Binder swaps against rice DEAD-box RNA helicase 50

The target is the helicase ATP-binding domain of DEAD-box ATP-dependent RNA helicase 50 from Oryza sativa subsp. japonica.

Target sequence: YRPVLEGKSCIIGDQSGSGKTLAYLCPVVQNLRKEEVEGLHRSSPRNPRVVVLTPTAELASQVLNNCRSISKSGVPFRSMVATGGFRQKTQLESLDQELDVLIATPGRFLYLLQEGFVQLNNLRCVVLDEVDILYGEESFEQVLHQLITVAPLTTQYLFVTATLPLDIYNKVVETFPDCELI

Starting binder sequence: SRKTPAQKRRETAVLTRRFERKLAHFARWYGKHATGRNRDRLMREYGRIVAATTAHYEQLLAEILA

Predicted structure:
């Protein structure tokens, strides 16, 4: 995924259900490692370098498992999941540790962002996983608006999807006209 | 900076395109939503966000050209 490694915003088509998460995580993690070797960035609490938005807690757990597998077999990085639930104290304690990858459902992410429990000062990349499903939720465009508002201008956006209906494609390119379709 | 003039032109072009994209998004979003009882509040928010985004763009542009 050469354009992903170059920091370009991309639409990534998923031809297989089994490999899609590794296909985007590997270049994303490689870019974080490159920045660390160059001395440009370091982990900090509450300020993830990567945000992954998934439509369901189940998909978020799958992404977390892949992140942990990559972290164990390579340069370590810290990831966590934030999805719905009543264990706010535990979630906030986890956010207070150094954080590289935050994997969240859109509603939980928006709550954490609006309440100031998550900040985007170190954000390098946003992954929107299962974009066709994400755009199916009426509230998603509000979440995306808040994300775009707060994210640095240097932020890369990756749109991952198995299918890309024309109306969703048009919405993505309206906001991100320089996205490359892979 | 050790960047060549060509590198500076390329980087400024990318940054400017991202800035214009972000402003275009704000214009569309606030144009759609700043209606009715929310209009005055959202138009103030729009003004603040445009100003903050512009200031950040100018800072990053200056860093590229330095």
């Amino acid at each position: 995924y050469r354009p992903v490694l170059e920091g370009k915003s991309c639409i990534i088509g998923d031809q297989s259900g089994s490999g899609k998460t590794l296909a985007y995580l590997c270049p994303v993690v490689q870019n974080l490692r490159k920045e660390e070797v160059e001395g440009l960035h370091r982990s900090s609490p509450r300020n993830p370098r990567v945000v992954v938005l998934t439509p369901t807690a189940e998909l978020a757990s799958q992404v977390l498992n892949n992140c942990r597998s990559i972290s164990k077999s390579g340069v370590p990085f810290r990831s966590m999941v934030a999805t719905g639930g009543f264990r706010q104290k535990t979630q906030l304690e986890s956010l207070d540790q150094e954080l590289d990858v935050l994997i969240a459902t859109p509603g939980r992410f928006l709550y954490l962002l609006q309440e100031g429990f998550v900040q985007l000062n170190n954000l390098r990349c946003v992954v929107l996983d299962e974009v066709d499903i994400l755009y199916g939720e009426e509230s998603f465009e509000q979440v995306l608006h808040q994300l775009i508002t707060v994210a640095p201008l240097t932020t890369q956006y990756l749109f991952v999807t198995a299918t890309l209906p024309l109306d969703i494609y048009n919405k993505v390119v309206e906001t991100f006209p320089d996205c490359e379709l892979i | 900076s050790r960047k060549t003039p060509a590198q500076k032109r390329r980087e400024t072009a990318v940054l400017t395109r991202r800035f214009e994209r972000k402003l275009a998004h704000f214009a569309r979003w606030y144009g759609k939503h700043a209606t009715g009882r929310n209009r005055d509040r959202l138009m103030r928010e729009y003004g603040r966000i445009v100003a903050a985004t512009t200031a950040h763009y100018e800072q990053l542009l200056a860093e590229i050209l330095a």

Every structure here is predicted, and every change in binding reflects how a model scores the interface, with nothing measured.

1. The first candidate carries L15->V + R21->E + H25->M, all in the binder's first helix. L15 rests against the target's loop residue L153, and R21 lies on target P177 while forming a salt bridge with D178. H25 hydrogen-bonds to target H145 and also touches I148 and T175. The candidate is far inferior to the starting design by the score. The model cannot place it reliably, so there are no new contacts to read. Lost hydrogen bonding at position 25 may contribute, but no swap can be singled out, and the starting design remains the current lead.

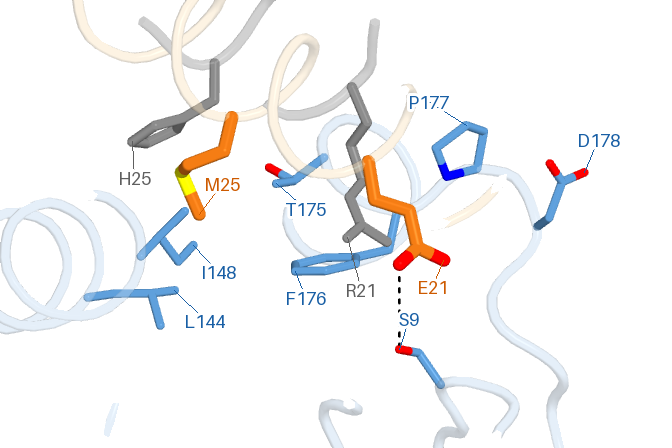
H25->M and R21->E near target I148, T175, P177 and D178, with old side chains in gray, new ones in orange and target residues in blue. These views use one predicted model apiece and draw its polar contacts as dashes; the text counts only contacts that most of the models share.

2. K22->M changes a first-helix lysine that hydrogen-bonds to the backbone of target I148 and A151 and lies against I148, T149 and L153. This candidate underperforms in silico and is dropped. Methionine keeps the contacts with I148 and L153 but loses T149 and the hydrogen bonds. It can stand in for lysine's carbon chain but not its amino group, which probably anchors the binder to carbonyls where a target helix gives way to a loop.

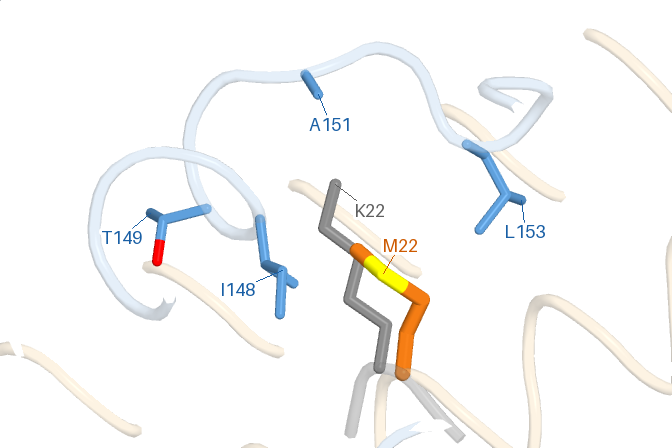
K22->M beside target I148, T149, A151 and L153.

3. F19->D + R21->M + R28->N alters the first helix. F19 only grazes target L153, R21 meets P177 and D178, and R28 lies along target E174, forming a salt bridge and a hydrogen bond to its backbone. The calculation strongly disfavors the combination, and the lead is unchanged. No dependable bound arrangement emerges. Aspartate is a poor neighbor for a leucine, and asparagine may be too short to reach E174, though neither effect is isolated.

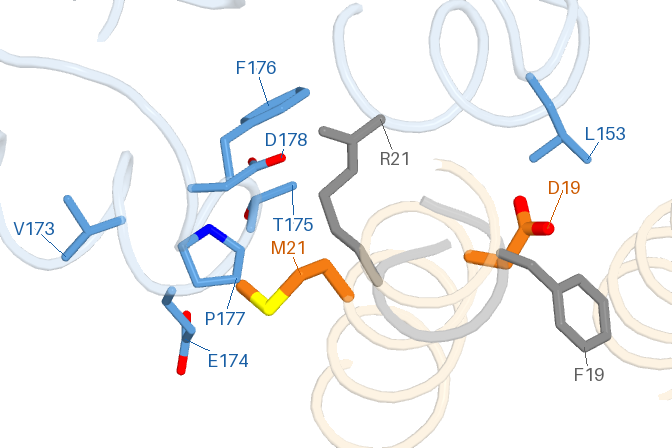
R21->M and F19->D, overlaid on the earlier design's pose, near target L153, P177 and D178.

4. Next comes L15->H + R18->K + R21->E. In the same helix as L15 and R21, which touch target L153 and the P177–D178 pair respectively, R18 hydrogen-bonds to the backbone of target L153 and T154. The candidate is superior by the score and becomes the current lead. K18 lies against L153 and bonds to the backbone of T154 and T155, while binder F19 gains contact with L153. H15 only brushes L153 and T154, and E21 stays on P177 despite bringing its negative charge close to D178. A better fit around the L153 loop may be responsible, but the credit belongs to the set.

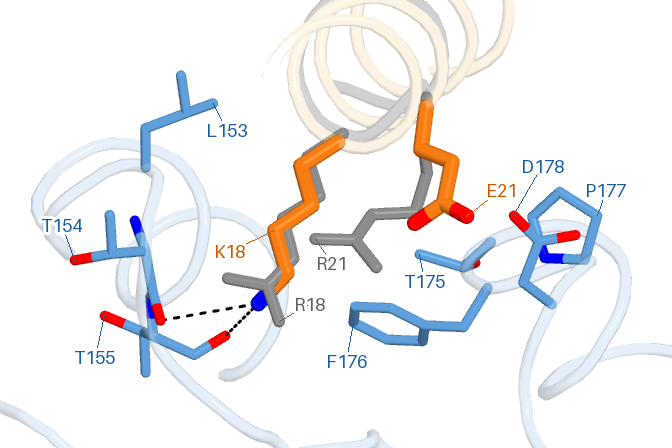
R18->K and R21->E with target L153, T154, T155, P177 and D178.

5. H56->E replaces a histidine in the binder's second helix that, in the current lead, touches target L153. The candidate underperforms by a wide margin in silico and is set aside. Its position on the target is too uncertain to show what the glutamate does, so the contacts offer no explanation.

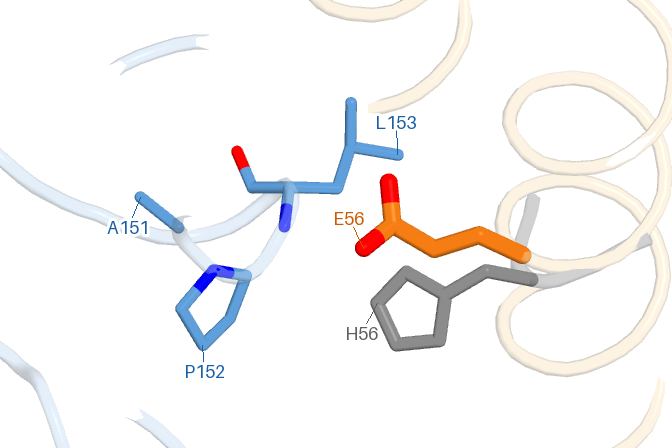
H56->E, overlaid on the earlier design's pose, near target A151, P152 and L153.

6. E21->R restores the starting residue where the lead's glutamate rests on target P177, close to the like charge of D178. The reversal is disfavored by the calculation, so E21 stays. Arginine still touches P177, but its original salt bridge with D178 does not return. Glutamate is therefore preferred in this background, against simple charge matching and for reasons the contacts do not reveal.

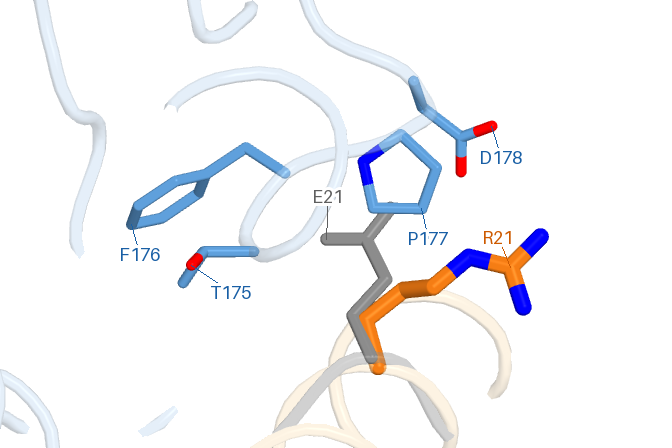
E21->R beside target T175, F176, P177 and D178.

7. K18->R + F26->Q + W29->Q spans much of the first helix. K18 engages the target's L153–T155 loop, F26 covers target H145 and T149, and W29 also lies on H145. By the score, the candidate is far inferior to the lead, which stands. The model finds no convincing way to dock it. Since the starting design docks with R18, the likelier cause is the loss of aromatic cover over the target's H145 helix, although the swaps are not tested separately.

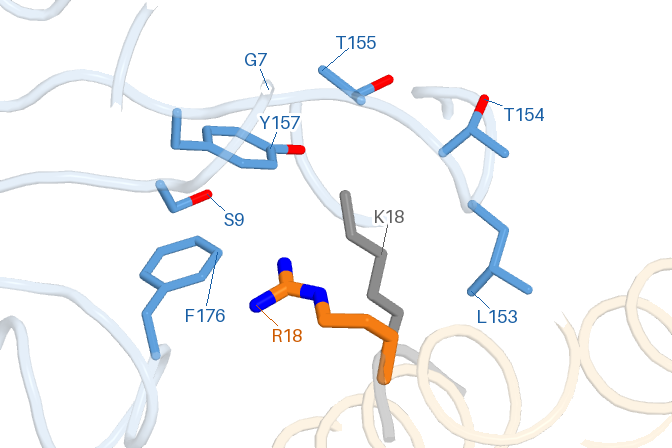
K18->R, overlaid on the earlier design's pose, near target L153, T154 and T155.

8. R17->K + R28->F + Y57->W reaches both binder helices. R17 forms a salt bridge with target D178, R28 grips E174 by side chain and backbone, and Y57, in the second helix, leans on target L153. This candidate falls far short in silico and is discarded. Its placement is unreliable. Phenylalanine can supply neither a charge nor a side-chain hydrogen bond to E174, and tryptophan may crowd L153, but either account is conjecture.

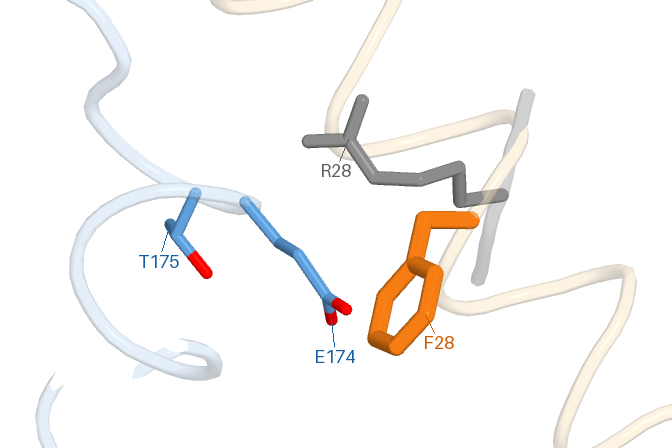
R28->F beside target E174 and T175.

9. H25->N acts alone on the histidine that hydrogen-bonds to target H145 and nestles against H145, I148 and T175. The swap is heavily disfavored by the calculation, and H25 is retained. No well-defined complex is predicted. Asparagine can also form hydrogen bonds, so the result suggests that this site needs the reach and flat surface of a ring as well.

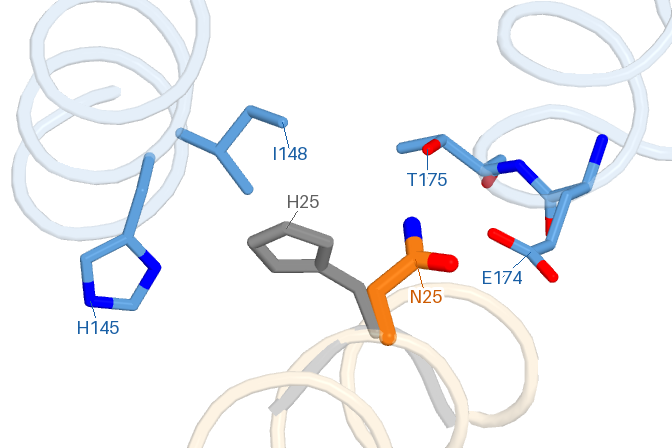
H25->N, overlaid on the earlier design's pose, near target H145, I148 and T175.

10. A13->E + H25->Y + W29->Y again changes the first helix. A13 has no lasting contact with the target, H25 sits among target H145, I148 and T175, and W29 lies on H145. The candidate is about level with the current lead by the score and does not replace it. E13 stays clear of the target, while the tyrosines reproduce the contacts of the rings they replace, including the hydrogen bond from position 25 to H145. Elsewhere, binder R28 shifts toward target T175 and P177, R17 loses its salt bridge with D178, and E21 leaves P177. Suitable ring-for-ring exchanges appear tolerable here.

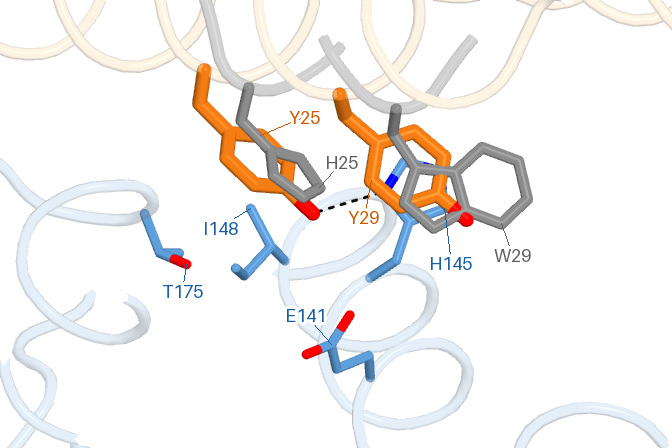
H25->Y and W29->Y with target E141, H145, I148 and T175.

11. R17->Y + R28->Q + L60->M replaces the arginines paired with target D178 and E174, along with a second-helix leucine that touches target L153. The candidate greatly underperforms in silico, leaving the lead in place. The model gives it no trustworthy position. Removing both positive charges opposite this acidic patch is a plausible cause, though M60 cannot be excluded.

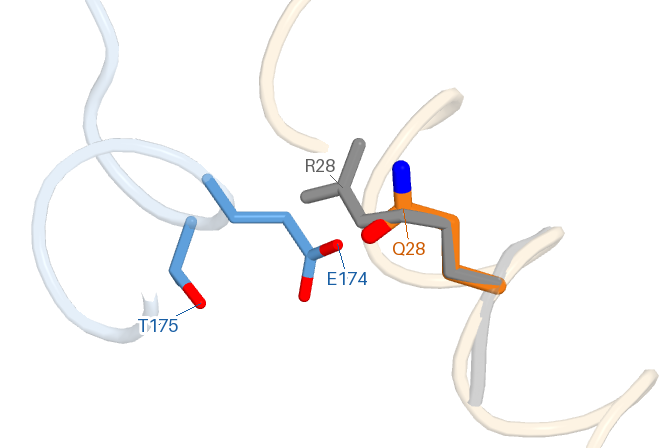
R28->Q, overlaid on the earlier design's pose, near target E174 and T175.

12. W29->H + Y57->I + L60->V alters the tryptophan over target H145 and two second-helix residues that meet target L153. The calculation disfavors it sharply, and none of the swaps is kept. The docking is unresolved. Each replacement is smaller, so the binder may lose nonpolar coverage at both ends of the interface at once.

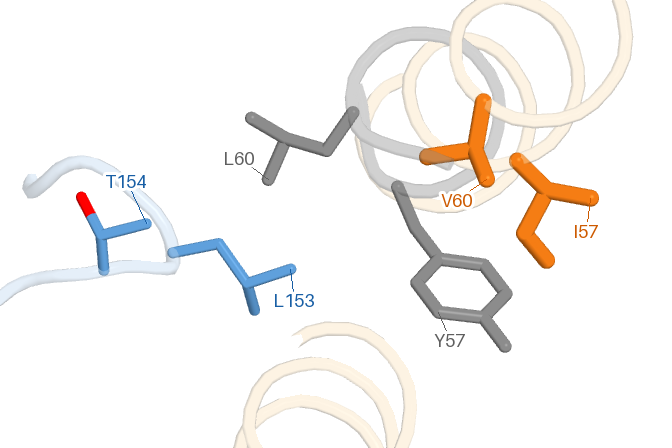
Y57->I and L60->V, overlaid on the earlier design's pose, near target L153 and T154.

13. H15->L returns the starting leucine to a first-helix position where histidine only skims target L153 and T154. This candidate outperforms the current lead in silico and takes its place, with K18 and E21 carried along. L15 settles against L153, although binder K18 loses its own contact with that side chain. A nonpolar partner probably suits the target leucine better, which suggests that candidate 4 advanced in spite of H15.

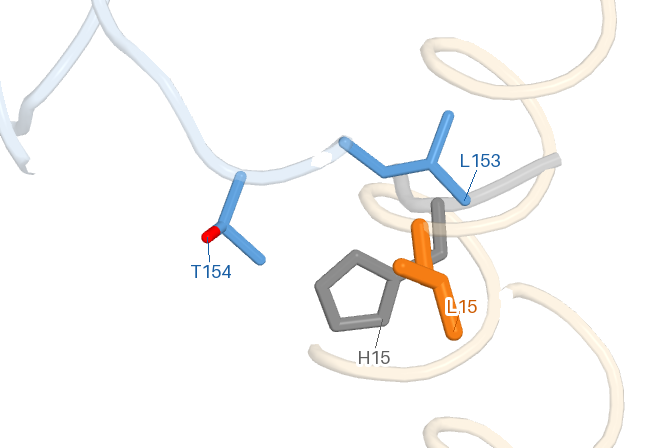
H15->L beside target L153 and T154.

14. H56->E is tried again, now in a lead that has L15 and whose H56 touches target P152. The swap is favored by the calculation, and the candidate becomes the current lead. E56 lies against P152 and L153 and hydrogen-bonds to the L153 backbone, while binder K18 regains contact with L153. The carboxylate presumably accepts the bond from the loop's backbone NH. This candidate differs from candidate 5 only at position 15, so leucine there may seat the loop in a way that lets glutamate help.

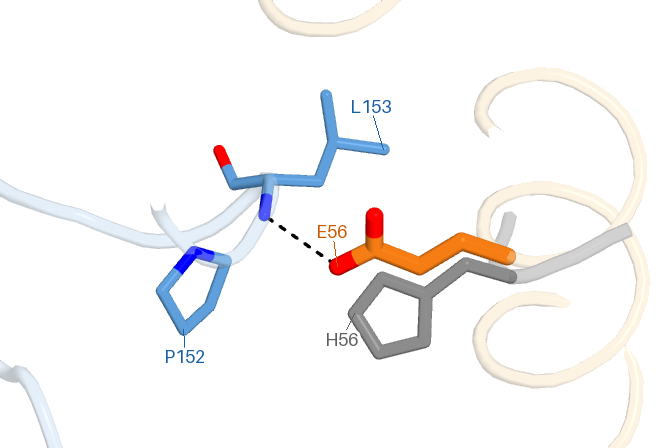
H56->E beside target P152 and L153.

15. E21->S + H25->Y + E56->D changes the binder residues that meet target P177, the H145–I148–T175 site and the P152–L153 loop, respectively. The candidate is inferior by the score and is not adopted. S21 makes only glancing contact with P177 and D178. Y25 keeps the hydrogen bond to H145 and touches H145, I148 and T175. D56 retains the backbone bond to L153 but no longer lies against P152 or L153. Because Y25 appeared tolerable in candidate 10, the shorter side chains at 21 and 56 are the likelier causes, though neither is isolated.

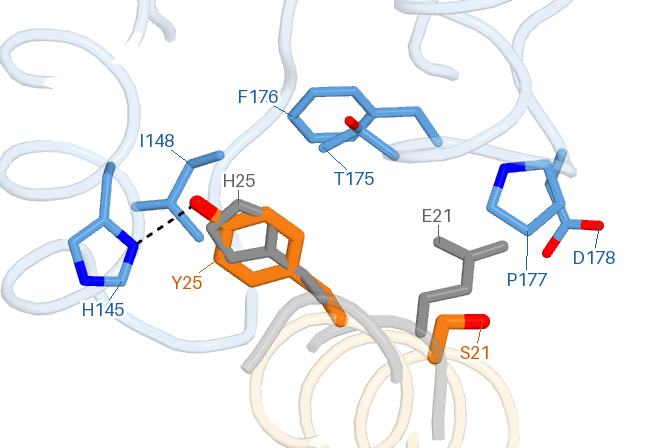
H25->Y and E21->S with target H145, I148, T175, P177 and D178.

The best design overall is candidate 14, which differs from the start by R18->K + R21->E + H56->E. It is far superior to the starting design by the score, and its interface is predicted with confidence.

Final binder sequence: SRKTPAQKRRETAVLTRKFEEKLAHFARWYGKHATGRNRDRLMREYGRIVAATTAEYEQLLAEILA

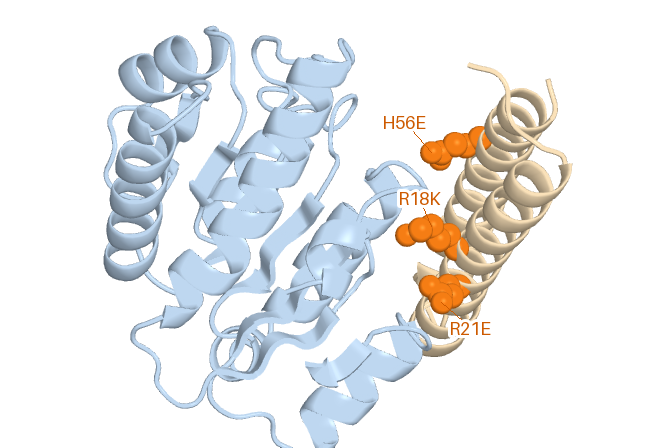
The whole final complex, with the target in pale blue, the binder in pale orange and side chains that differ from the start as orange spheres.

The predictions favor a binder that surrounds target L153 with nonpolar surface, supplied here by L15, F19, Y57, L60 and the carbon chains of K18 and K22. They also favor polar groups that reach the nearby target backbone: lysine at 22 for I148 and A151, and glutamate at 56 for L153, the latter helping with leucine at 15 but not with histidine. Around target H145, the preference is for rings, with hydrogen-bonding histidine or perhaps tyrosine at binder position 25, alongside F26, W29 and Y30. At the acidic edge, the favored design keeps R17 opposite target D178 and R28 opposite E174, yet carries glutamate rather than arginine at 21, against P177.

The single swaps argue against methionine at 22, asparagine at 25 and histidine at 15. The combined swaps, less decisively, argue against removing aromatic rings, shortening the side chains around target L153 or giving up R28.